Q: Which residue stands out at this site on Gp37, a protein from bacteria?

A: A loop tyrosine, approached by all three helices of the starting 63-residue minibinder. All structures and binding changes here come from a prediction model's scoring, not from experiments.

Q: The target's sequence is: MIELLFALREYCLGAVRDLSLESKDRGELPAIKGYIGEIPGELETPRASDFPLLIFRLSGFEDPEDKPLSVLTARIIVGVYCQEESNDDKCSPGYHDLLNIMQRLRQALQRQKQMGGRWRRVGKIDGGPFDYQRYPYWFGDLIVQYDERQITEELSVEEEIDTYGSAYGNDQTDSWRYPADTPDRTDDERSAF

The binder starts as: PSFIAILNVMRAPSEERLAAAERLLREYQRAQRAEDYGHVTKPALDFYVSYLEDMVAELRAAQ

The two are predicted to dock like this:
């Protein structure tokens, strides 16, 4: 479960790393920050310097009583702090920045269905800005669901084979030649995780 | 006490939001008076109470 949130954080931060924002202090301002579960220091007040932020939470899971697939629901909260009021174009820079971040995340999640090594997005990406905003804070969220592979009746046997075999075929030294002609490689191993 | 709980009130349907905000404000004010901060600091709880007070005032004015 937590590995899904780590994978989502890495991917989403990468997707927004180069995003330009409309706030007047947006020049070389701090990069967008990603948190698992709560705002930094769950112990501290959110400061203007903690924004823009993403918060990755697990909203729930479904374990079908007789099916091999679990569905994990993740929530991505987007937060912007901006004291700038509406500009001459009648648009709050804070709201504009919130929507730009959310759109970039939505598009990135739509482009890549796989997340980490073992999750696949299912269903639609849901969410939006919150109906109530409390100036100078601007918030919204995205809701996404992922399939997690479930253990089959033979998975424990396959896990033992993985532990001893380590090599589901290859190691890094095989990249330049075809291993089918190699007599043997007793040091075969791979990332099983 | 949690800021996420406040965010959830902001996300709630508009017809439920004021009542949810008032209930959460009372809960955090009780915690504040009892010095029962849980896993957060006193400044954090003070901020949560202030945030909710402003929210409740704004929501009441909009009725």
């Amino acid at each position: 479960m937590i590995e899904l949130l780590f994978a989502l954080r890495e991917y989403c931060l990468g997707a927004v790393r180069d995003l330009s924002l409309e706030s007047k202090d947006r020049g070389e301002l701090p990069a967008i920050k990603g948190y698992i579960g709560e705002i930094p220091g769950e112990l501290e007040t959110p400061r203007a310097s903690d924004f823009p932020l993403l918060i990755f939470r697990l909203s729930g899971f479904e374990d079908p009583e007789d099916k091999p697939l679990s569905v994990l629901t993740a929530r991505i909260i987007v937060g912007v702090y901006c004291q700038e009021e509406s500009n001459d174009d009648k648009c709050s820079p804070g709201y504009h920045d919130l929507l730009n971040i959310m759109q970039r995340l939505r598009q990135a999640l739509q482009r890549q269905k796989q997340m980490g090594g073992r999750w696949r997005r299912v269903g639609k990406i849901d969410g939006g800005p919150f109906d109530y905003q409390r100036y100078p804070y601007w918030f919204g969220d995205l809701i996404v669901q992922y399939d997690e592979r479930q253990i089959t009746e033979e998975l424990s046997v396959e896990e033992e084979i993985d532990t001893y075999g380590s090599a589901y075929g290859n190691d890094q030294t095989d990249s330049w030649r075809y291993p089918a002609d190699t007599p043997d490689r007793t040091d075969d191993e791979r990332s099983a995780f | 006490p949690s800021f996420i709980a406040i965010l959830n009130v902001m996300r709630a349907p508009s017809e439920e939001r004021l009542a949810a905000a008032e209930r959460l404000l009372r809960e955090y004010q009780r915690a504040q008076r009892a010095e029962d901060y849980g896993h957060v600091t006193k400044p954090a709880l003070d901020f949560y109470v202030s945030y909710l007070e402003d929210m409740v005032a704004e929501l009441r004015a909009a009725q």

How do they meet?

A: That tyrosine is the target's Tyr132, touched by binder Met10, Arg17, Met55, Glu58 and Leu59. Helix 1 lies against the target's strands, including Phe139 and Asp141. Helix 3 runs from the target's loop at Glu44 to Pro46 across to Tyr137 and Arg134. Each trial changes the binder and is compared with the incumbent, the best design so far.

Q: How does the first trial, Leu7Ile with Glu58Tyr, fare?

A: It is level by the score, so the starting design stays. In helix 1, isoleucine covers the target's Phe130 and Phe139 as leucine does. In helix 3, Tyr58 trades a hydrogen bond to target Tyr132 for packing, while binder Arg17 and Leu59 lose touch with that ring.

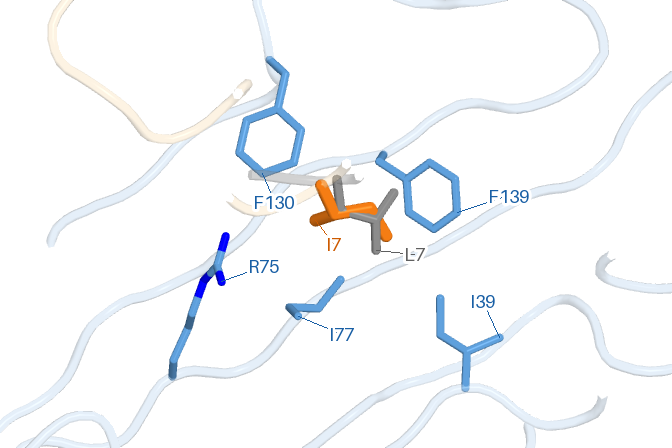
Leu7Ile near target Phe130 and Phe139, with the old side chain gray, the new one orange and target residues blue. Each close-up shows one of several predicted models, with close polar atoms joined by dashes; the text counts only contacts that most of the models share.

Q: What about Ala44Met and Tyr51Phe, both in helix 3?

A: They bring a predicted gain, and both are carried forward. Ala44 touches the target's Glu44, whereas the longer methionine reaches Leu43 and Pro46, suitable nonpolar partners. Phe51 keeps the tyrosine's packing on target Arg134 and Tyr137 without the hydroxyl. Methionine's reach is a plausible cause, but neither change is tested alone.

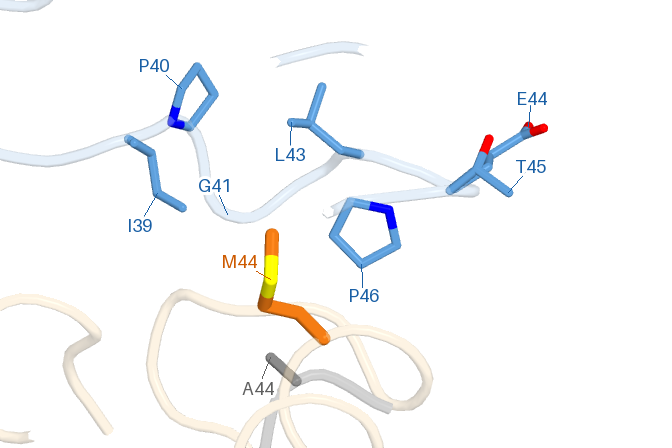
Ala44Met beside target Leu43, Glu44 and Pro46.

Q: And Pro43Asn with Phe47Asp, in the same helix?

A: That design is predicted to bind more weakly. Phe47 rests on the target's Pro46 and Tyr137; aspartate abandons both and hydrogen-bonds to Thr45, probably a poor exchange for ring packing. Pro43 only grazes the target, and Asn43 finds no stable partner. Binder Val40 and Thr41 also lose contacts with target Gly41 and Glu42.

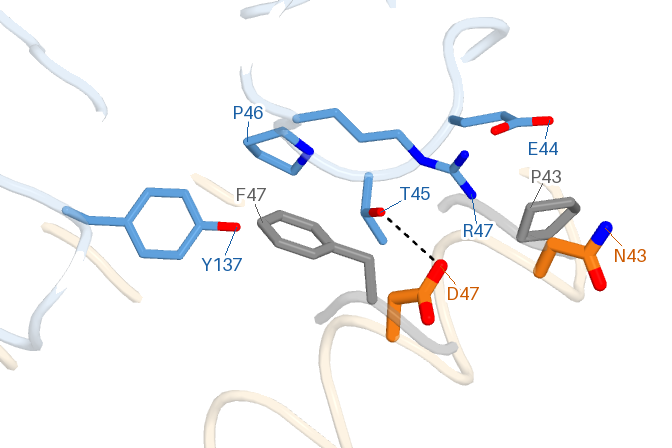
Phe47Asp and Pro43Asn by target Glu44, Thr45, Pro46 and Tyr137.

Q: What comes of Arg11Tyr with Glu58Ile?

A: A predicted loss. Arg11, in helix 1, forms a salt bridge with the target's Asp141, despite the like charge of nearby Arg75. Tyrosine keeps only the packing on target Phe130. Ile58 cannot hydrogen-bond to target Tyr132 and hardly reaches it. Either missing polar contact could contribute.

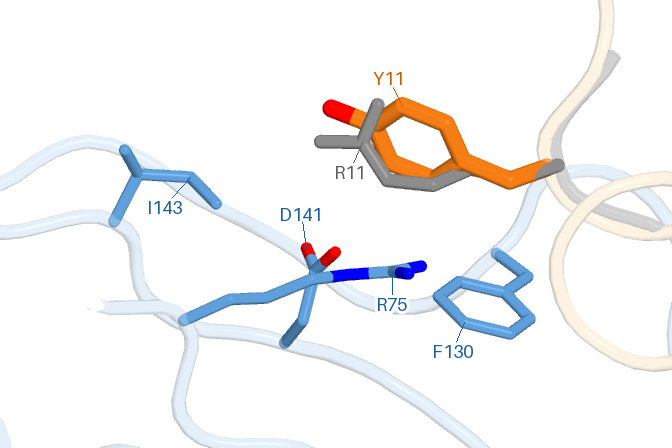
Arg11Tyr among target Arg75, Phe130 and Asp141.

Q: How do Ile4Val and Pro43Gly compare?

A: The pair is superior by the score and joins the incumbent. Early in helix 1, Val4 retains isoleucine's packing on the target's Glu38, Ile55 and Arg57, adding Ile77 and a backbone hydrogen bond to Glu38. The smaller side chain may let the helix settle better. Gly43 only skims the target, so any contribution from it may come through backbone freedom.

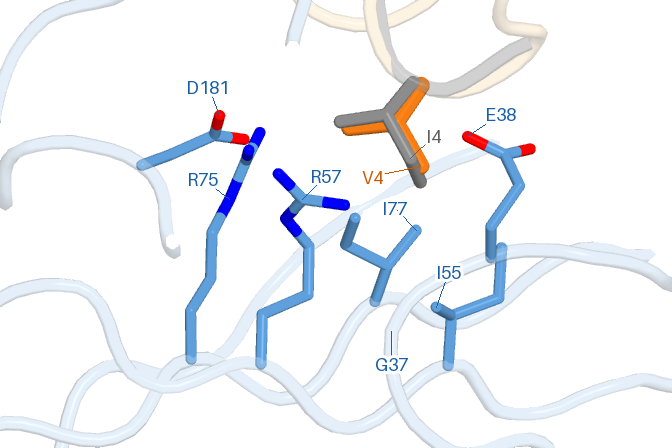
Ile4Val near target Glu38, Ile55, Arg57 and Ile77, with the old binder laid onto the new pose.

Q: What happens with Leu7Tyr and Met10Leu in helix 1?

A: Predicted binding weakens. Leu7 sits on the target's Ile77 and Phe139; tyrosine leaves Phe139 and hydrogen-bonds to Arg75 and Asp141. Leu10 keeps methionine's aromatic partners but loses target Gln133. Binder Val4 comes off target Ile55 and Ile77, and Ser2 loses its bond to target Glu38, suggesting that the bulky ring disturbs the helix's fit.

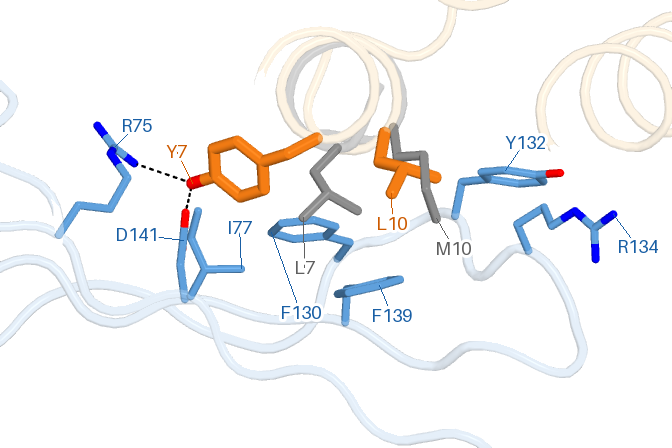
Leu7Tyr and Met10Leu against target Arg75, Ile77, Phe130, Tyr132, Phe139 and Asp141.

Q: And Ser2Leu with Val4Ile?

A: This trial is inferior by the score. Ser2, just before helix 1, hydrogen-bonds to the target's Glu38, which leucine can do only through its backbone. Ile4 loses valine's contact with target Ile77, so a larger side chain does not necessarily touch more.

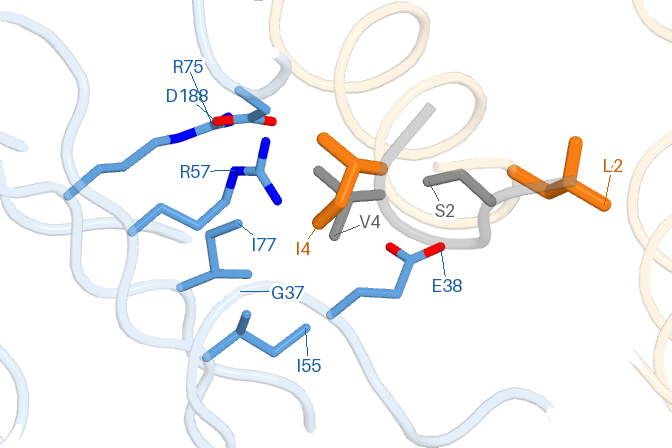
Ser2Leu and Val4Ile near target Glu38, Ile55, Arg57 and Ile77.

Q: Where do Phe47Leu and Glu58Leu leave the design?

A: With a large predicted loss. Leu47 keeps none of the ring's packing on the target's Thr45, Pro46 and Tyr137, so being hydrophobic appears insufficient here. Leu58 gives up the hydrogen bond to target Tyr132 and only brushes it.

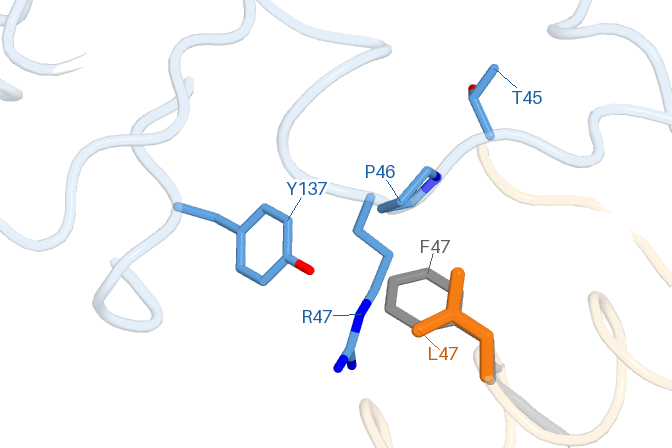
Phe47Leu beside target Thr45, Pro46 and Tyr137.

Q: What about Pro13Leu, in the loop after helix 1, and Ala20Pro, in helix 2?

A: The result is predicted to bind more weakly. Neither original residue holds a steady target contact, nor does Pro20. Leu13 gains packing on the target's Asp131, and binder Arg17 gains a salt bridge to it. The contacts do not explain the loss, though proline within a helix could strain the binder's fold.

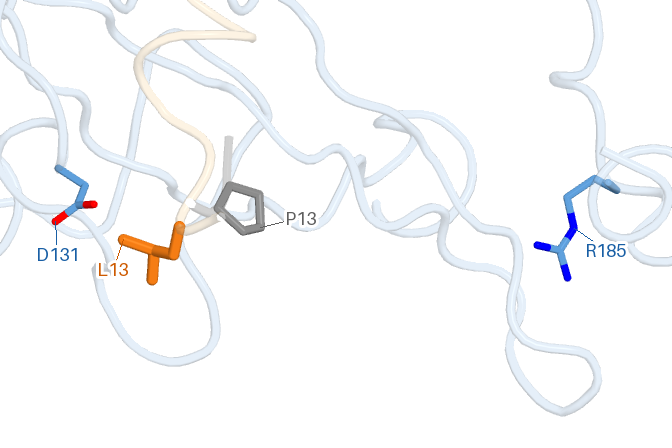
Pro13Leu near target Asp131.

Q: How does Arg17Lys with Phe47Ser turn out?

A: It is far inferior by the score. In helix 2, lysine packs on the target's Tyr132 as arginine does. Ser47 touches only target Thr45, leaving Pro46 and Tyr137, and binder Met44 also loses Pro46. The missing ring is the likelier cause.

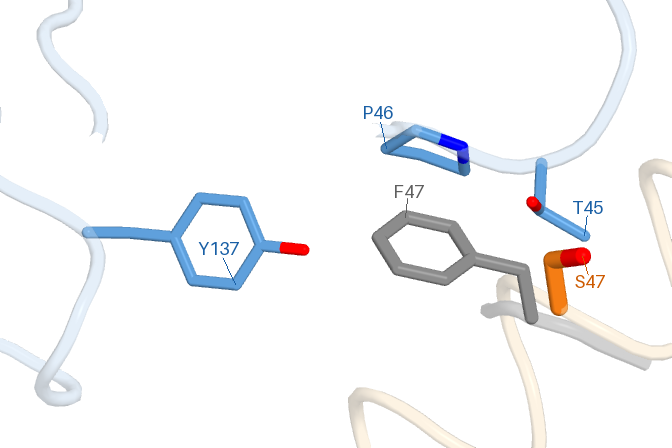
Phe47Ser by target Thr45, Pro46 and Tyr137.

Q: And Phe3Asp with Val4Gln, at the start of helix 1?

A: Binding is predicted to be much weaker, and the binder shifts position. Phe3 packs on the target's Ile39 and Phe139. Aspartate instead bonds to the Ile39 backbone and forms a salt bridge with Arg57, but sits near the like charge of Glu38. Of valine's partners, Gln4 keeps only Arg57. The new polar contacts seem unable to replace the hydrophobic packing.

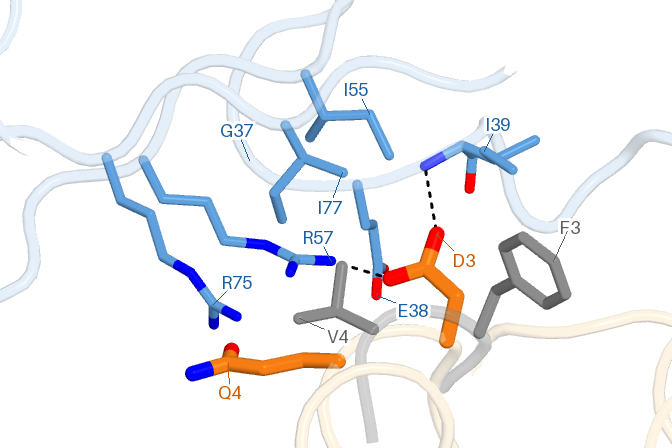
Phe3Asp and Val4Gln among target Glu38, Ile39, Ile55, Arg57 and Ile77.

Q: What follows from Glu16Arg and Val40Pro?

A: A predicted loss, with a shifted pose. Position 16, in helix 2, has no lasting target contact either way. Val40, in the loop before helix 3, packs on the target's Gly41, which proline scarcely meets. Binder Thr41 loses its backbone hydrogen bond to Gly41 and its packing on target Glu42, perhaps because proline reshapes the loop.

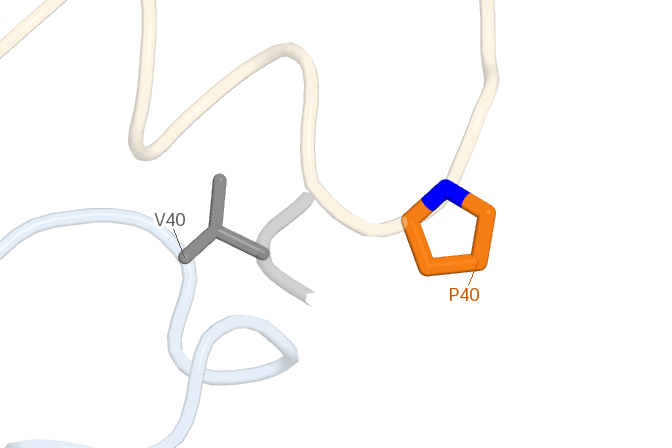
Val40Pro, with the old binder laid onto the new pose and no target residue close enough to draw.

Q: How about Leu7Ile with Glu58Asp?

A: This design is predicted to bind more tightly and becomes the incumbent. Ile7 adds the target's Phe130 to leucine's contacts with Ile77 and Phe139. The shorter Asp58 keeps the hydrogen bond to target Tyr132 and also packs on it, while binder Arg17 gains a salt bridge to target Asp131. Leu7Ile earlier came out level with a different partner and background, so credit remains unresolved.

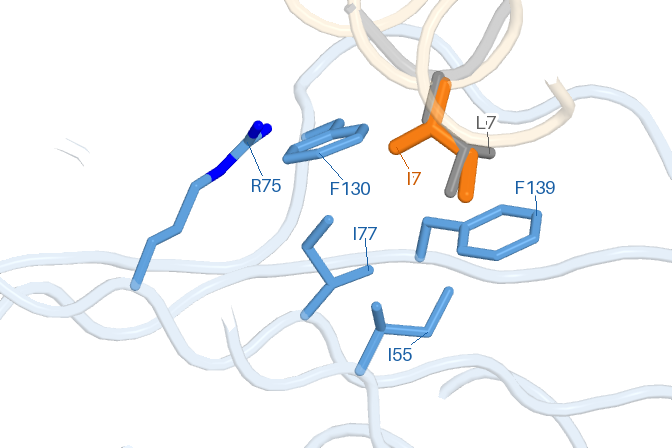
Leu7Ile against target Ile77, Phe130 and Phe139.

Q: What do Val4Ile and Ile7Leu do?

A: Restoring these starting residues is inferior by the score. Ile4 again misses the target's Ile77, and here loses the backbone bond to Glu38 too. Leu7 keeps all of isoleucine's partners, so the contacts point toward position 4, without isolating it.

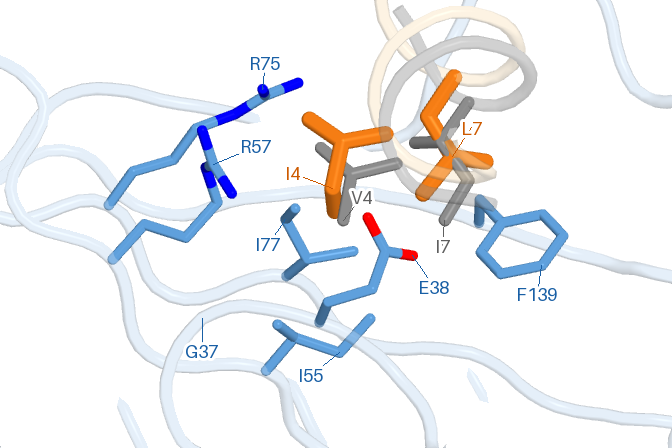
Val4Ile and Ile7Leu near target Glu38, Ile55, Arg57, Ile77 and Phe139.

Q: And Phe47Trp with Phe51His?

A: They give a predicted loss. Trp47 keeps the target's Pro46 and Tyr137 and adds Thr45. His51 keeps target Arg134 and Tyr137 and adds a hydrogen bond to Arg134. Binder Asp58 swaps its bond to target Tyr132 for a salt bridge with Arg134. These contacts offer no clear explanation; ring size or polarity may matter.

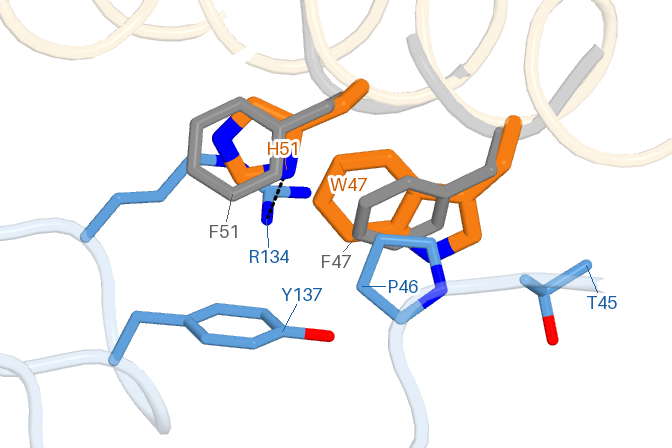
Phe47Trp and Phe51His with target Thr45, Pro46, Arg134 and Tyr137.

Q: What is the outcome of Phe47Leu with Asp58Ala?

A: The design is predicted to bind far more weakly. Leu47 touches the target's Glu44 in place of Pro46 and Tyr137, and binder Met44 again slips off Pro46. Ala58 loses both the bond and the packing with target Tyr132. Leucine at 47 has now accompanied a large predicted loss with different residues at 58.

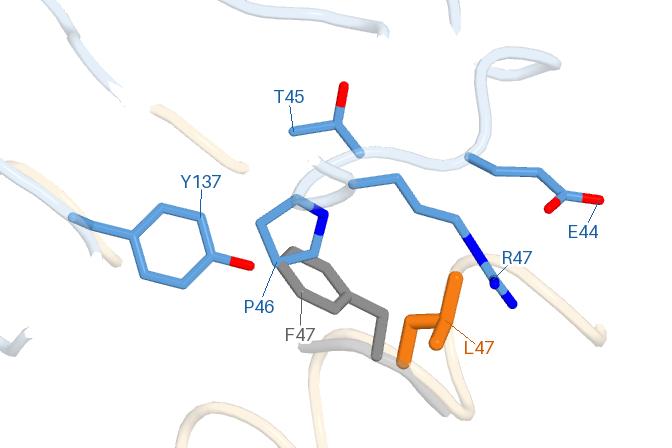
Phe47Leu near target Glu44, Pro46 and Tyr137.

Q: How do Gly43Thr and Phe51Val fare?

A: They are inferior by the score. Valine appears too short to reach the target's Arg134 and Tyr137, where Phe51 packs. Thr43 loses even glycine's faint touch, and neighboring Thr41 loses its hydrogen bond to the backbone of target Leu43.

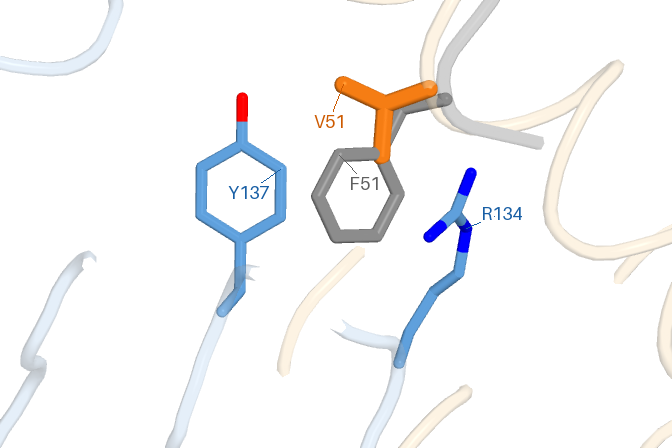
Phe51Val beside target Arg134 and Tyr137.

Q: And Arg11Lys with Asp58Gly?

A: Predicted binding is essentially unchanged, and the incumbent stays. Lysine preserves arginine's salt bridge to the target's Asp141 and its packing on Phe130. Gly58 has no steady hold on target Tyr132. Unless lysine compensates, that contact looks dispensable, which suggests that the earlier losses involving position 58 owe more to the accompanying changes at 11 and 47.

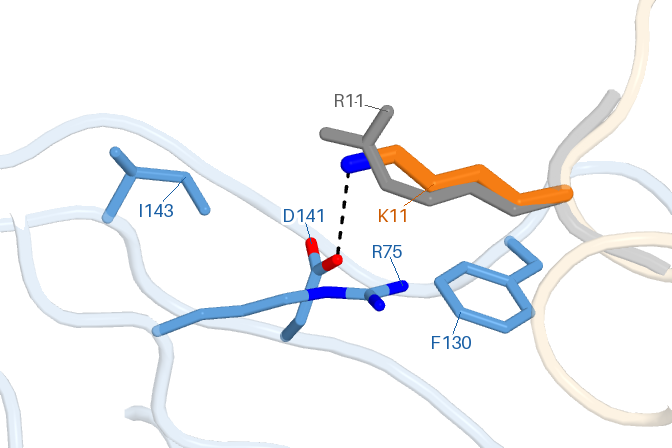
Arg11Lys among target Arg75, Phe130 and Asp141.

Q: Which design is best overall?

A: The one carrying Ile4Val, Leu7Ile, Pro43Gly, Ala44Met, Tyr51Phe and Glu58Asp. It is far superior to the start by the score, with a confidently predicted interface. Its sequence is: PSFVAIINVMRAPSEERLAAAERLLREYQRAQRAEDYGHVTKGMLDFYVSFLEDMVADLRAAQ

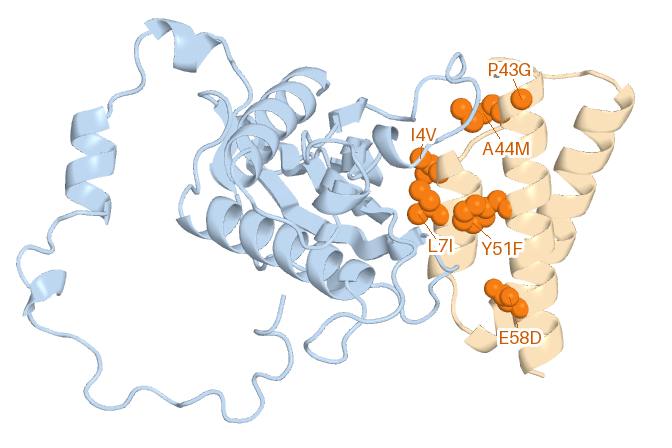
The final complex, with the target pale blue, the binder pale orange and side chains that differ from the start as orange spheres.

Q: What does this target want from a binder?

A: With the caution that every change came paired, the predictions favor a closely fitted hydrophobic face on helix 1: Phe3 on the target's Ile39 and Phe139, compact Val4 on Ile55 and Ile77, and Ile7 and Met10 over Phe130 and Phe139. Beside these, they favor arginine or lysine at 11, facing target Asp141.

On helix 3, they favor a long nonpolar side chain at 44 along the target's Leu43 and Pro46, phenylalanine at 47 across Pro46 and Tyr137, and another at 51 against Arg134 and Tyr137. Small Gly43 and an undisturbed Val40 and Thr41 loop accompany that fit. Target Tyr132 remains surrounded by binder residues, but position 58 appears tolerant.

They disfavor replacing Phe47, especially with leucine or serine, shrinking the side chain at 51, making 3 and 4 polar, placing a bulky ring at 7, and introducing proline at 20 or 40. Across these trials, extra hydrogen bonds and salt bridges do not make up for lost hydrophobic packing in the predictions.